# Editing a nanobody against an HMA domain-containing protein

Target, an HMA domain-containing protein from Coriobacteriia: MTVETLKVTGMHCPKCTARVEKAVGVLDGVMGVAADFEADKVELTYDGQPSTLAAVKAAIAAEDFVVEK

Starting nanobody, numbered sequentially like the target: QVKLEESGGGLVQAGGSLRLSCAASERSDSISMAAWFRQAPGAEREFVAVINLDFGKTYYADSVKGRFTISRDNAKVTVYLQMNNLKREDTAVYFCAVREGRLFSTKPEDYDYWGQGTQVTVSS

Computed backbone of the complex, before any changes:
Amino acid sequence: MTVETLKVTGMHCPKCTARVEKAVGVLDGVMGVAADFEADKVELTYDGQPSTLAAVKAAIAAEDFVVEK
Amino acid sequence: QVKLEESGGGLVQAGGSLRLSCAASERSDSISMAAWFRQAPGAEREFVAVINLDFGKTYYADSVKGRFTISRDNAKVTVYLQMNNLKREDTAVYFCAVREGRLFSTKPEDYDYWGQGTQVTVSS
Repeated sequence: MTVETLKVTGMHCPKCTARVEKAVGVLDGVMGVAADFEADKVELTYDGQPSTLAAVKAAIAAEDFVVEK
Repeated sequence: QVKLEESGGGLVQAGGSLRLSCAASERSDSISMAAWFRQAPGAEREFVAVINLDFGKTYYADSVKGRFTISRDNAKVTVYLQMNNLKREDTAVYFCAVREGRLFSTKPEDYDYWGQGTQVTVSS
């Protein structure tokens, strides 16, 4: 069980965070996800597999938001 | 304030099954995680299972994997724990708990609302 915080920009309303939470929350290996557009972050709880984290980042990018390093 | 009511506990022979229910007094969009914990006499509360109410994701303690199943109804008002192949070591008071927020936790101190508990006793 791993907690990760990602810096994500481009979210600017509750509909943006809802899209991220839905896109990420349905992924295999993701246990929970909370997006915060005021803090530019997405927090997640996942199985700790690098492939799961990569899928999370790809899903956020597919919603047209920017995952920062 | 959310009130939780457990039911379904009782006496069962080893190898048997029980289904626990946890009914919430109201729906709340801020509550995304529901869990079952248990406490045997003289022990600390032990994590059993958790479900993400929004997405249906589940996680189980190793001691119950493959035997217990946590689930919810479509309205997310009732959470269930199906317990199969029960063993004497499963004897405990079982508590349901819910927390605000969308992050998963196995720690009892992270849960905001608790039921009163229901006794499960497994006989030999």

All structures here are computer models, and every effect on binding is predicted from them rather than measured.

## 1. p.Leu103Asn

The starting nanobody is the first parent sequence, the design against which a variant is compared. It has no reliable docked position, so its CDR3 residue Leu103 has no assignable contacts. There is reason to expect that p.Leu103Asn makes binding weaker. The variant is equally hard to place, which leaves the cause open.

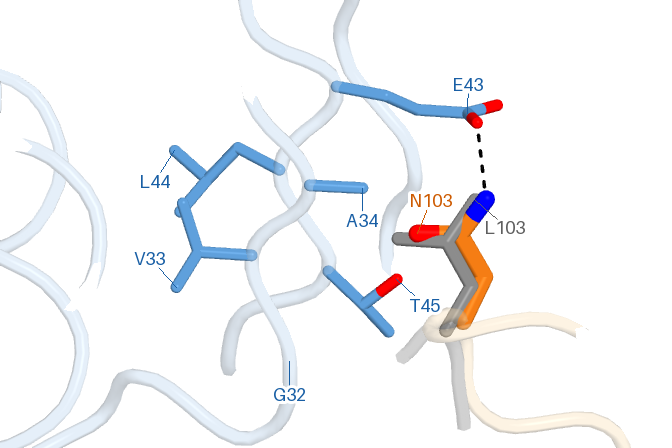
The p.Leu103Asn edit near target Val33, Ala34 and Thr45, with the old side chain gray, the new one orange and target residues blue. In every panel, a dashed line is a polar contact in that particular model; only those that persist from model to model count as bonds in the text.

## 2. p.Asn52Glu and p.Phe55Tyr

These edits add a negative charge and a hydroxyl group to CDR2, whose contacts are still undefined. Together they are predicted to reduce binding. Docking remains uncertain, and neither edit can be blamed individually.

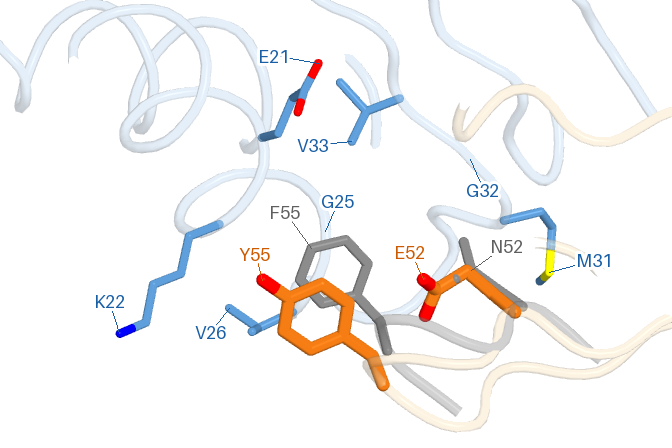
The p.Asn52Glu and p.Phe55Tyr edits near target Lys22, Val26 and Met31.

## 3. p.Phe104Leu

This edit replaces an aromatic CDR3 side chain, also without known partners, with a smaller aliphatic one. For this binder, p.Phe104Leu is predicted to help binding greatly. The complex now takes a well-defined arrangement, with Leu104 against target Met1, Met31 and Thr45 and a backbone hydrogen bond to Thr45. The ring was probably too bulky for this spot. The variant becomes the parent sequence.

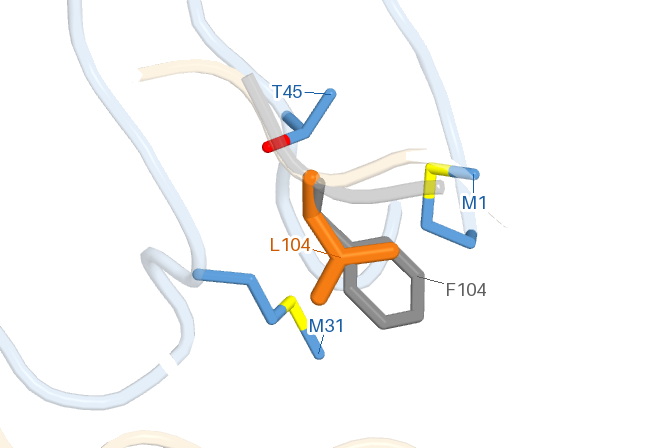
The p.Phe104Leu edit beside target Met1, Met31 and Thr45.

## 4. p.Gly56Asp

Gly56, in CDR2, makes no consistent contact with the target. For the p.Gly56Asp variant, the predicted affinity holds about steady. The aspartate finds no partner either, which likely explains the indifference, and the glycine stays.

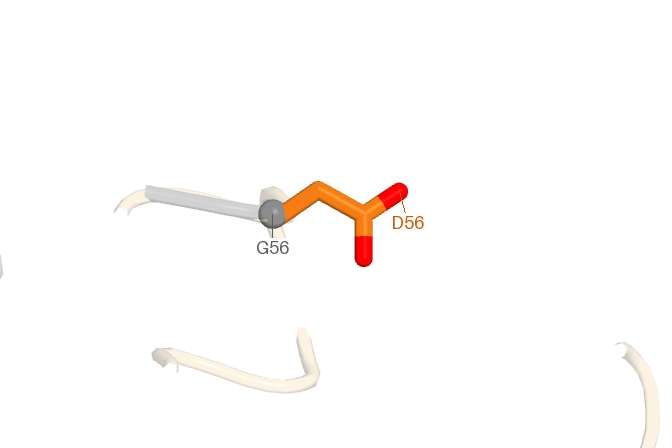
The p.Gly56Asp edit, with no target residue close enough to draw.

## 5. p.Arg102Lys

Arg102, in CDR3, forms a salt bridge with target Glu21 and a main-chain hydrogen bond with target Val33. There is reason to expect that p.Arg102Lys makes binding stronger. Lysine keeps both interactions and also rests against target Ala34, suggesting that its slimmer side chain fits better while supplying the same charge. The edit joins the parent sequence.

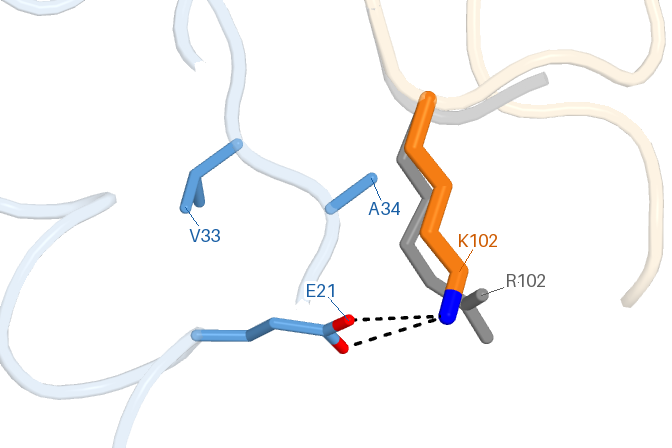
The p.Arg102Lys edit with target Glu21, Val33 and Ala34.

## 6. p.Leu103Phe

In the parent sequence, Leu103 nestles among target Val33, Ala34, Glu43, Leu44 and Thr45, all strand residues. The prediction for p.Leu103Phe is sharply reduced binding. The model no longer settles on a docked position. Phenylalanine is also hydrophobic, so its size and rigid shape are the likely problem.

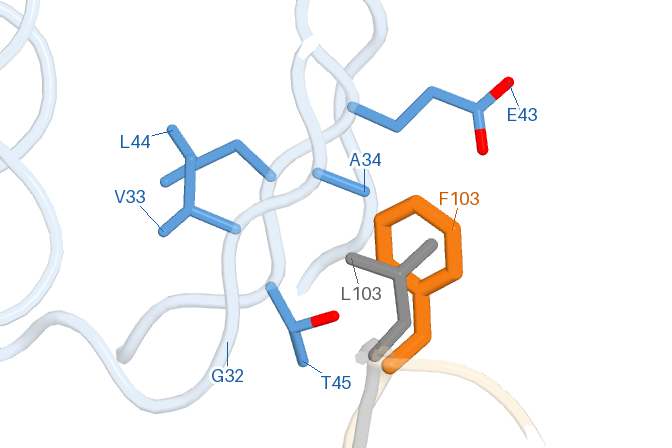
The p.Leu103Phe edit beside target Val33, Ala34, Glu43, Leu44 and Thr45.

## 7. p.Lys102Tyr

Lys102 pairs with target Glu21, touches Ala34 and bonds to the Val33 backbone. For this binder, p.Lys102Tyr is expected to hinder binding severely. Docking becomes unreliable, plausibly because tyrosine removes the positive charge and adds a broad ring.

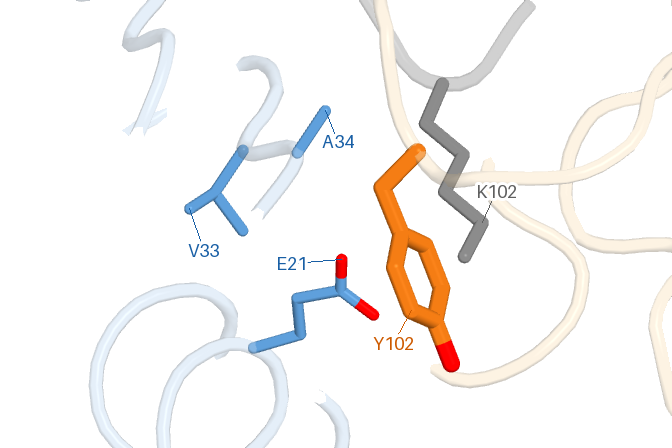
The p.Lys102Tyr edit near target Glu21, Val33 and Ala34.

## 8. p.Asn52Lys

Asn52, in CDR2, hydrogen-bonds to the backbone of target Met31. For the p.Asn52Lys variant, the predicted affinity declines steeply. No dependable complex emerges. A long, charged side chain may not fit where a short amide meets the target's main chain.

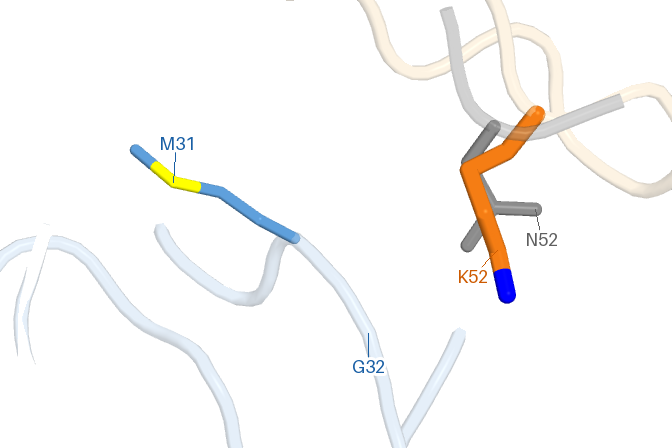
The p.Asn52Lys edit near target Met31 and Gly32.

## 9. p.Lys57Arg

Lys57, in CDR2, hydrogen-bonds to the backbone of target Gly25, Leu27 and Val30, where a helix runs into a loop, and leans on Met31. There is reason to expect that p.Lys57Arg makes binding weaker. Arginine trades the Gly25 bond for one to Val26, gains a salt bridge with Asp28 and adds packing on Val30, while binder Tyr59 gains contact with target Met31. These contacts do not explain the decline, and a richer network is no guarantee of a better design.

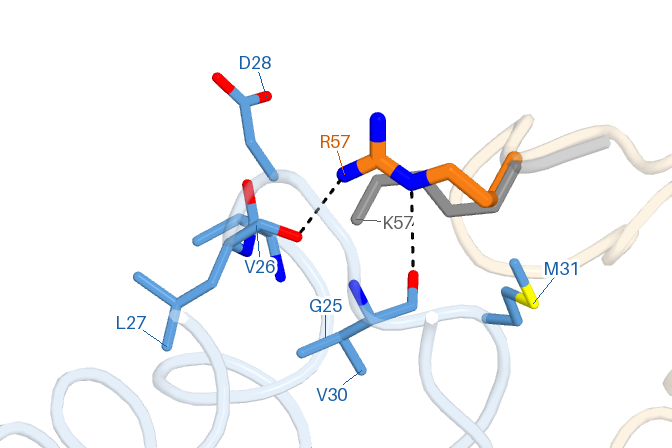
The p.Lys57Arg edit among target Gly25, Val26, Leu27, Asp28, Val30 and Met31.

## 10. p.Leu103Asp

This edit puts a carboxylate where Leu103 covers the target's strands around Val33 and Leu44. The predicted call on p.Leu103Asp is a large reduction in binding. The nanobody loses its defined placement. Burying a charge is costly, and nearby target Glu43 may also repel it.

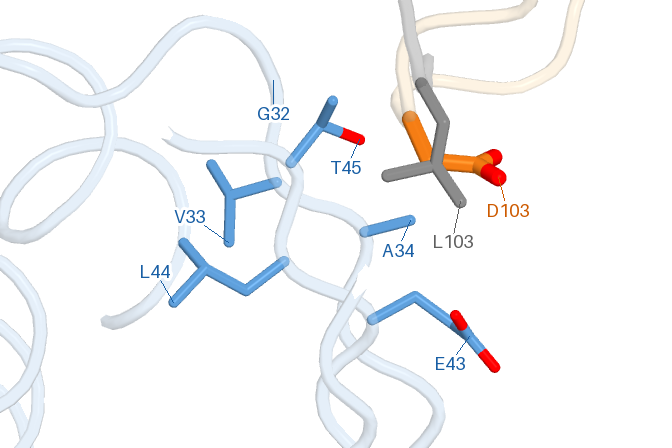
The p.Leu103Asp edit near target Val33, Glu43 and Leu44.

## 11. p.Leu103Tyr

Tyrosine brings a ring and a hydroxyl to the strand surface that Leu103 occupies. For this binder, p.Leu103Tyr is predicted to hinder binding greatly. Again the docking is uncertain. With aromatic, polar and acidic replacements all faring worse, the site appears to need both leucine's shape and its nonpolar character.

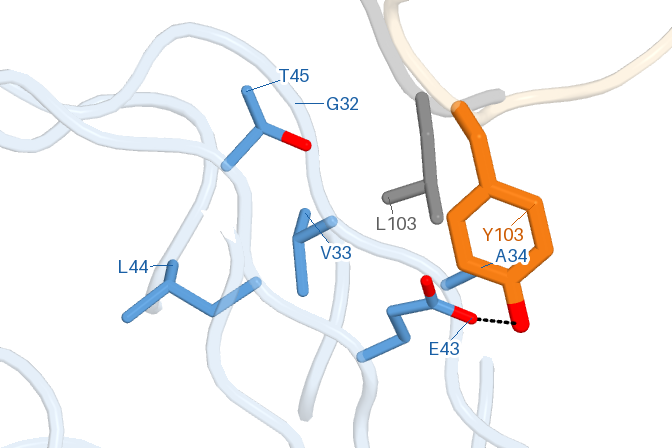
The p.Leu103Tyr edit beside target Val33, Ala34 and Thr45.

## 12. p.Lys102Leu

An uncharged, branched side chain replaces the lysine that engages target Glu21, Val33 and Ala34. For the p.Lys102Leu variant, the computed affinity falls sharply. Leucine still touches Ala34, but the salt bridge and main-chain hydrogen bond are gone. Arginine and lysine both suit this position better, so positive charge probably matters more than packing alone.

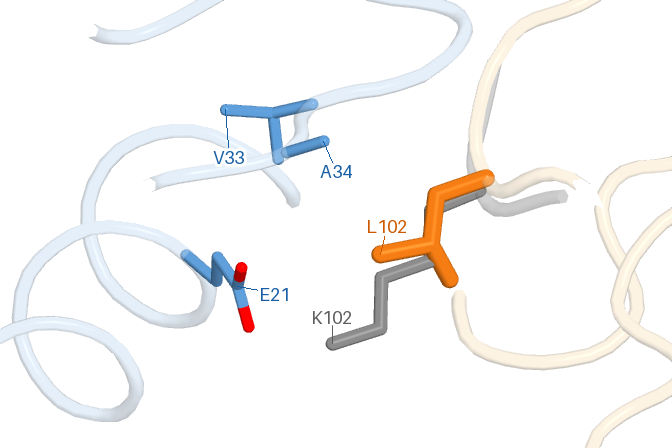
The p.Lys102Leu edit with target Glu21, Val33 and Ala34.

## 13. p.Met33Phe and p.Leu104Ala

Binder Met33, in CDR1, only grazes target Met31 and Gly32. Leu104 contacts target Met1, Met31 and Thr45. There is reason to expect that the two edits together make binding stronger.

Phe33 lies against target Met31. Ala104 gives up packing on Thr45 but keeps its backbone hydrogen bond and both methionine contacts. Binder Lys57 exchanges its earlier hydrogen bonds for one to the target's Val26 backbone and a salt bridge with Asp28, and binder Tyr59 bonds to the target's Met1 backbone. Growing one side chain while shrinking another may improve the fit around Met31, although neither edit is tested alone. Both enter the parent sequence.

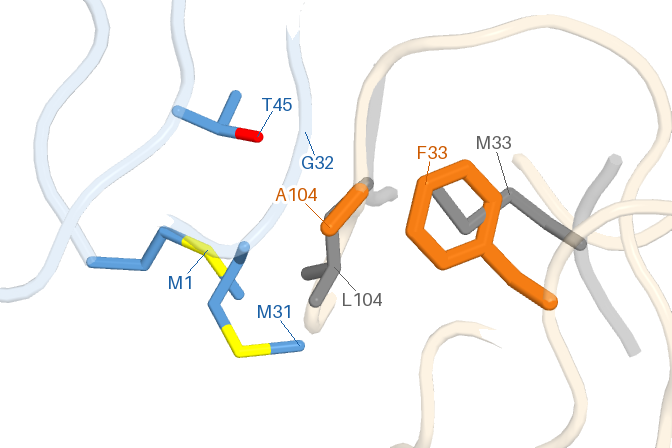
The p.Met33Phe and p.Leu104Ala edits around target Met1, Met31, Gly32 and Thr45.

## 14. p.Asp54Lys

This edit reverses the charge of Asp54, a CDR2 residue with no lasting target contact. The prediction is that p.Asp54Lys does essentially nothing to binding. Lysine likewise stays clear of the target, a likely reason, although binder Phe33 loses its contact with target Met31. The edit is not kept.

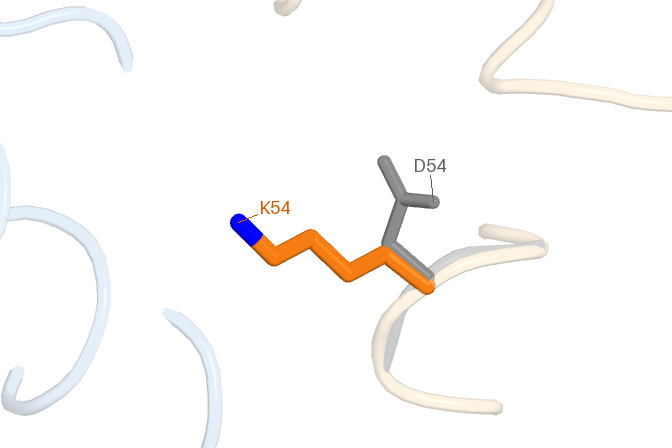
The p.Asp54Lys edit, with no target residue near enough to show.

## 15. p.Ser105Asp and p.Asp110Ala

In CDR3, Ser105 just brushes target Met1, and Asp110 has no regular partner on the target. For this binder, the pair is predicted to be roughly binding-neutral. Asp105 also skims Met1 and Ala110 makes no stable contact, so both positions appear peripheral. The parent sequence is unchanged.

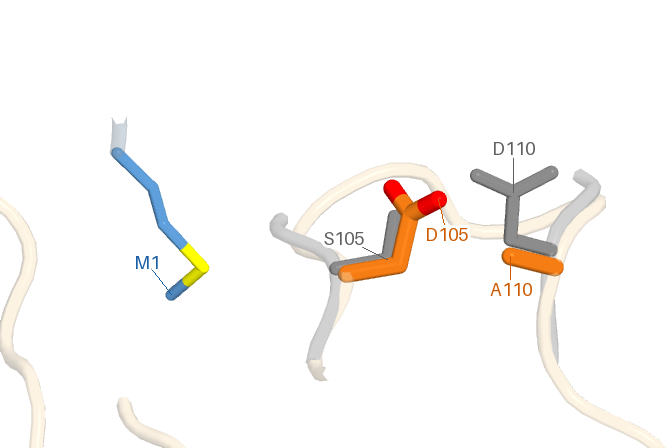
The p.Ser105Asp and p.Asp110Ala edits, shown with target Met1.

## 16. p.Ile31Leu and p.Ser105Asp

Binder Ile31, in CDR1, has no persistent target contact, and Ser105 lightly touches target Met1. For this double variant, the predicted affinity declines greatly. Neither new residue holds a contact, and so small a difference does not explain the drop. Because p.Ser105Asp is tolerated in variant 15, suspicion falls on p.Ile31Leu, perhaps through loop shape, but no variant isolates it.

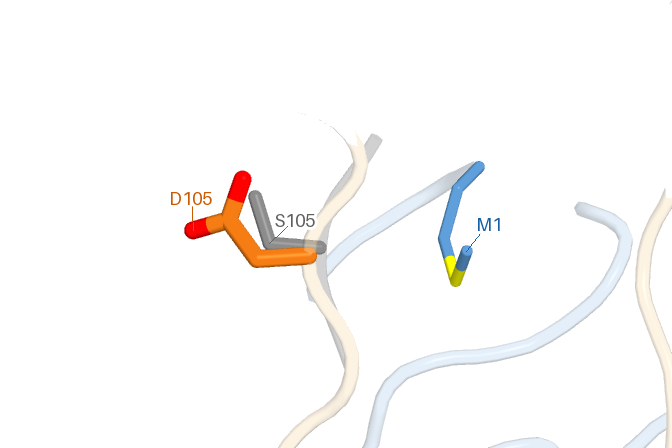
The p.Ser105Asp edit, shown with target Met1.

## What this target wants from a binder

The best design is variant 13, which differs from the start by p.Met33Phe, p.Arg102Lys and p.Phe104Ala. It has a well-defined modelled interface and is predicted to bind far better than the starting nanobody.

Final sequence: QVKLEESGGGLVQAGGSLRLSCAASERSDSISFAAWFRQAPGAEREFVAVINLDFGKTYYADSVKGRFTISRDNAKVTVYLQMNNLKREDTAVYFCAVREGKLASTKPEDYDYWGQGTQVTVSS

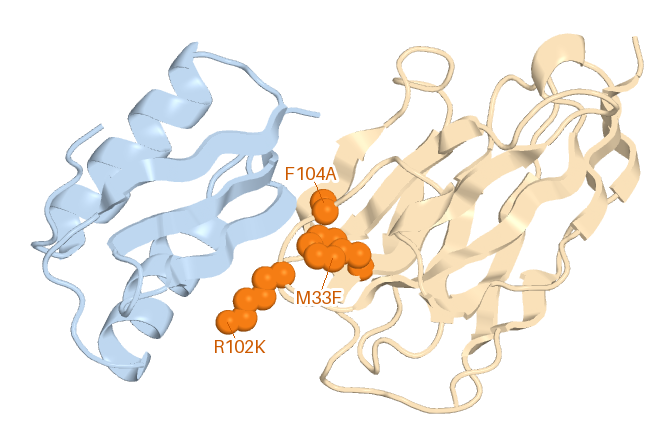
The final complex, with the target pale blue, the binder pale orange and side chains that differ from the start as orange spheres.

The predictions favor an interface carried by binder positions 102 to 104. Position 102 needs a positive charge facing target Glu21, preferably lysine. Position 103 needs leucine against the target's strands. Position 104 favors a smaller nonpolar residue by target Met1 and Met31, either leucine or, together with Phe33, alanine.

In CDR2, the predictions favor Asn52 for the target's Met31 backbone and lysine over arginine at 57. Binder Phe55 rests on the target helix at Lys22, Gly25 and Val26, while binder Tyr59 and Thr106 meet target Met1. Binder positions 54, 56 and 110 appear tolerant but offer no predicted gain.

The changes to avoid are aromatic rings at 102 to 104, loss of the charge at 102, polar or acidic residues at 103, and long charged residues at 52. Binder Ile31 is best left alone until it is tested separately.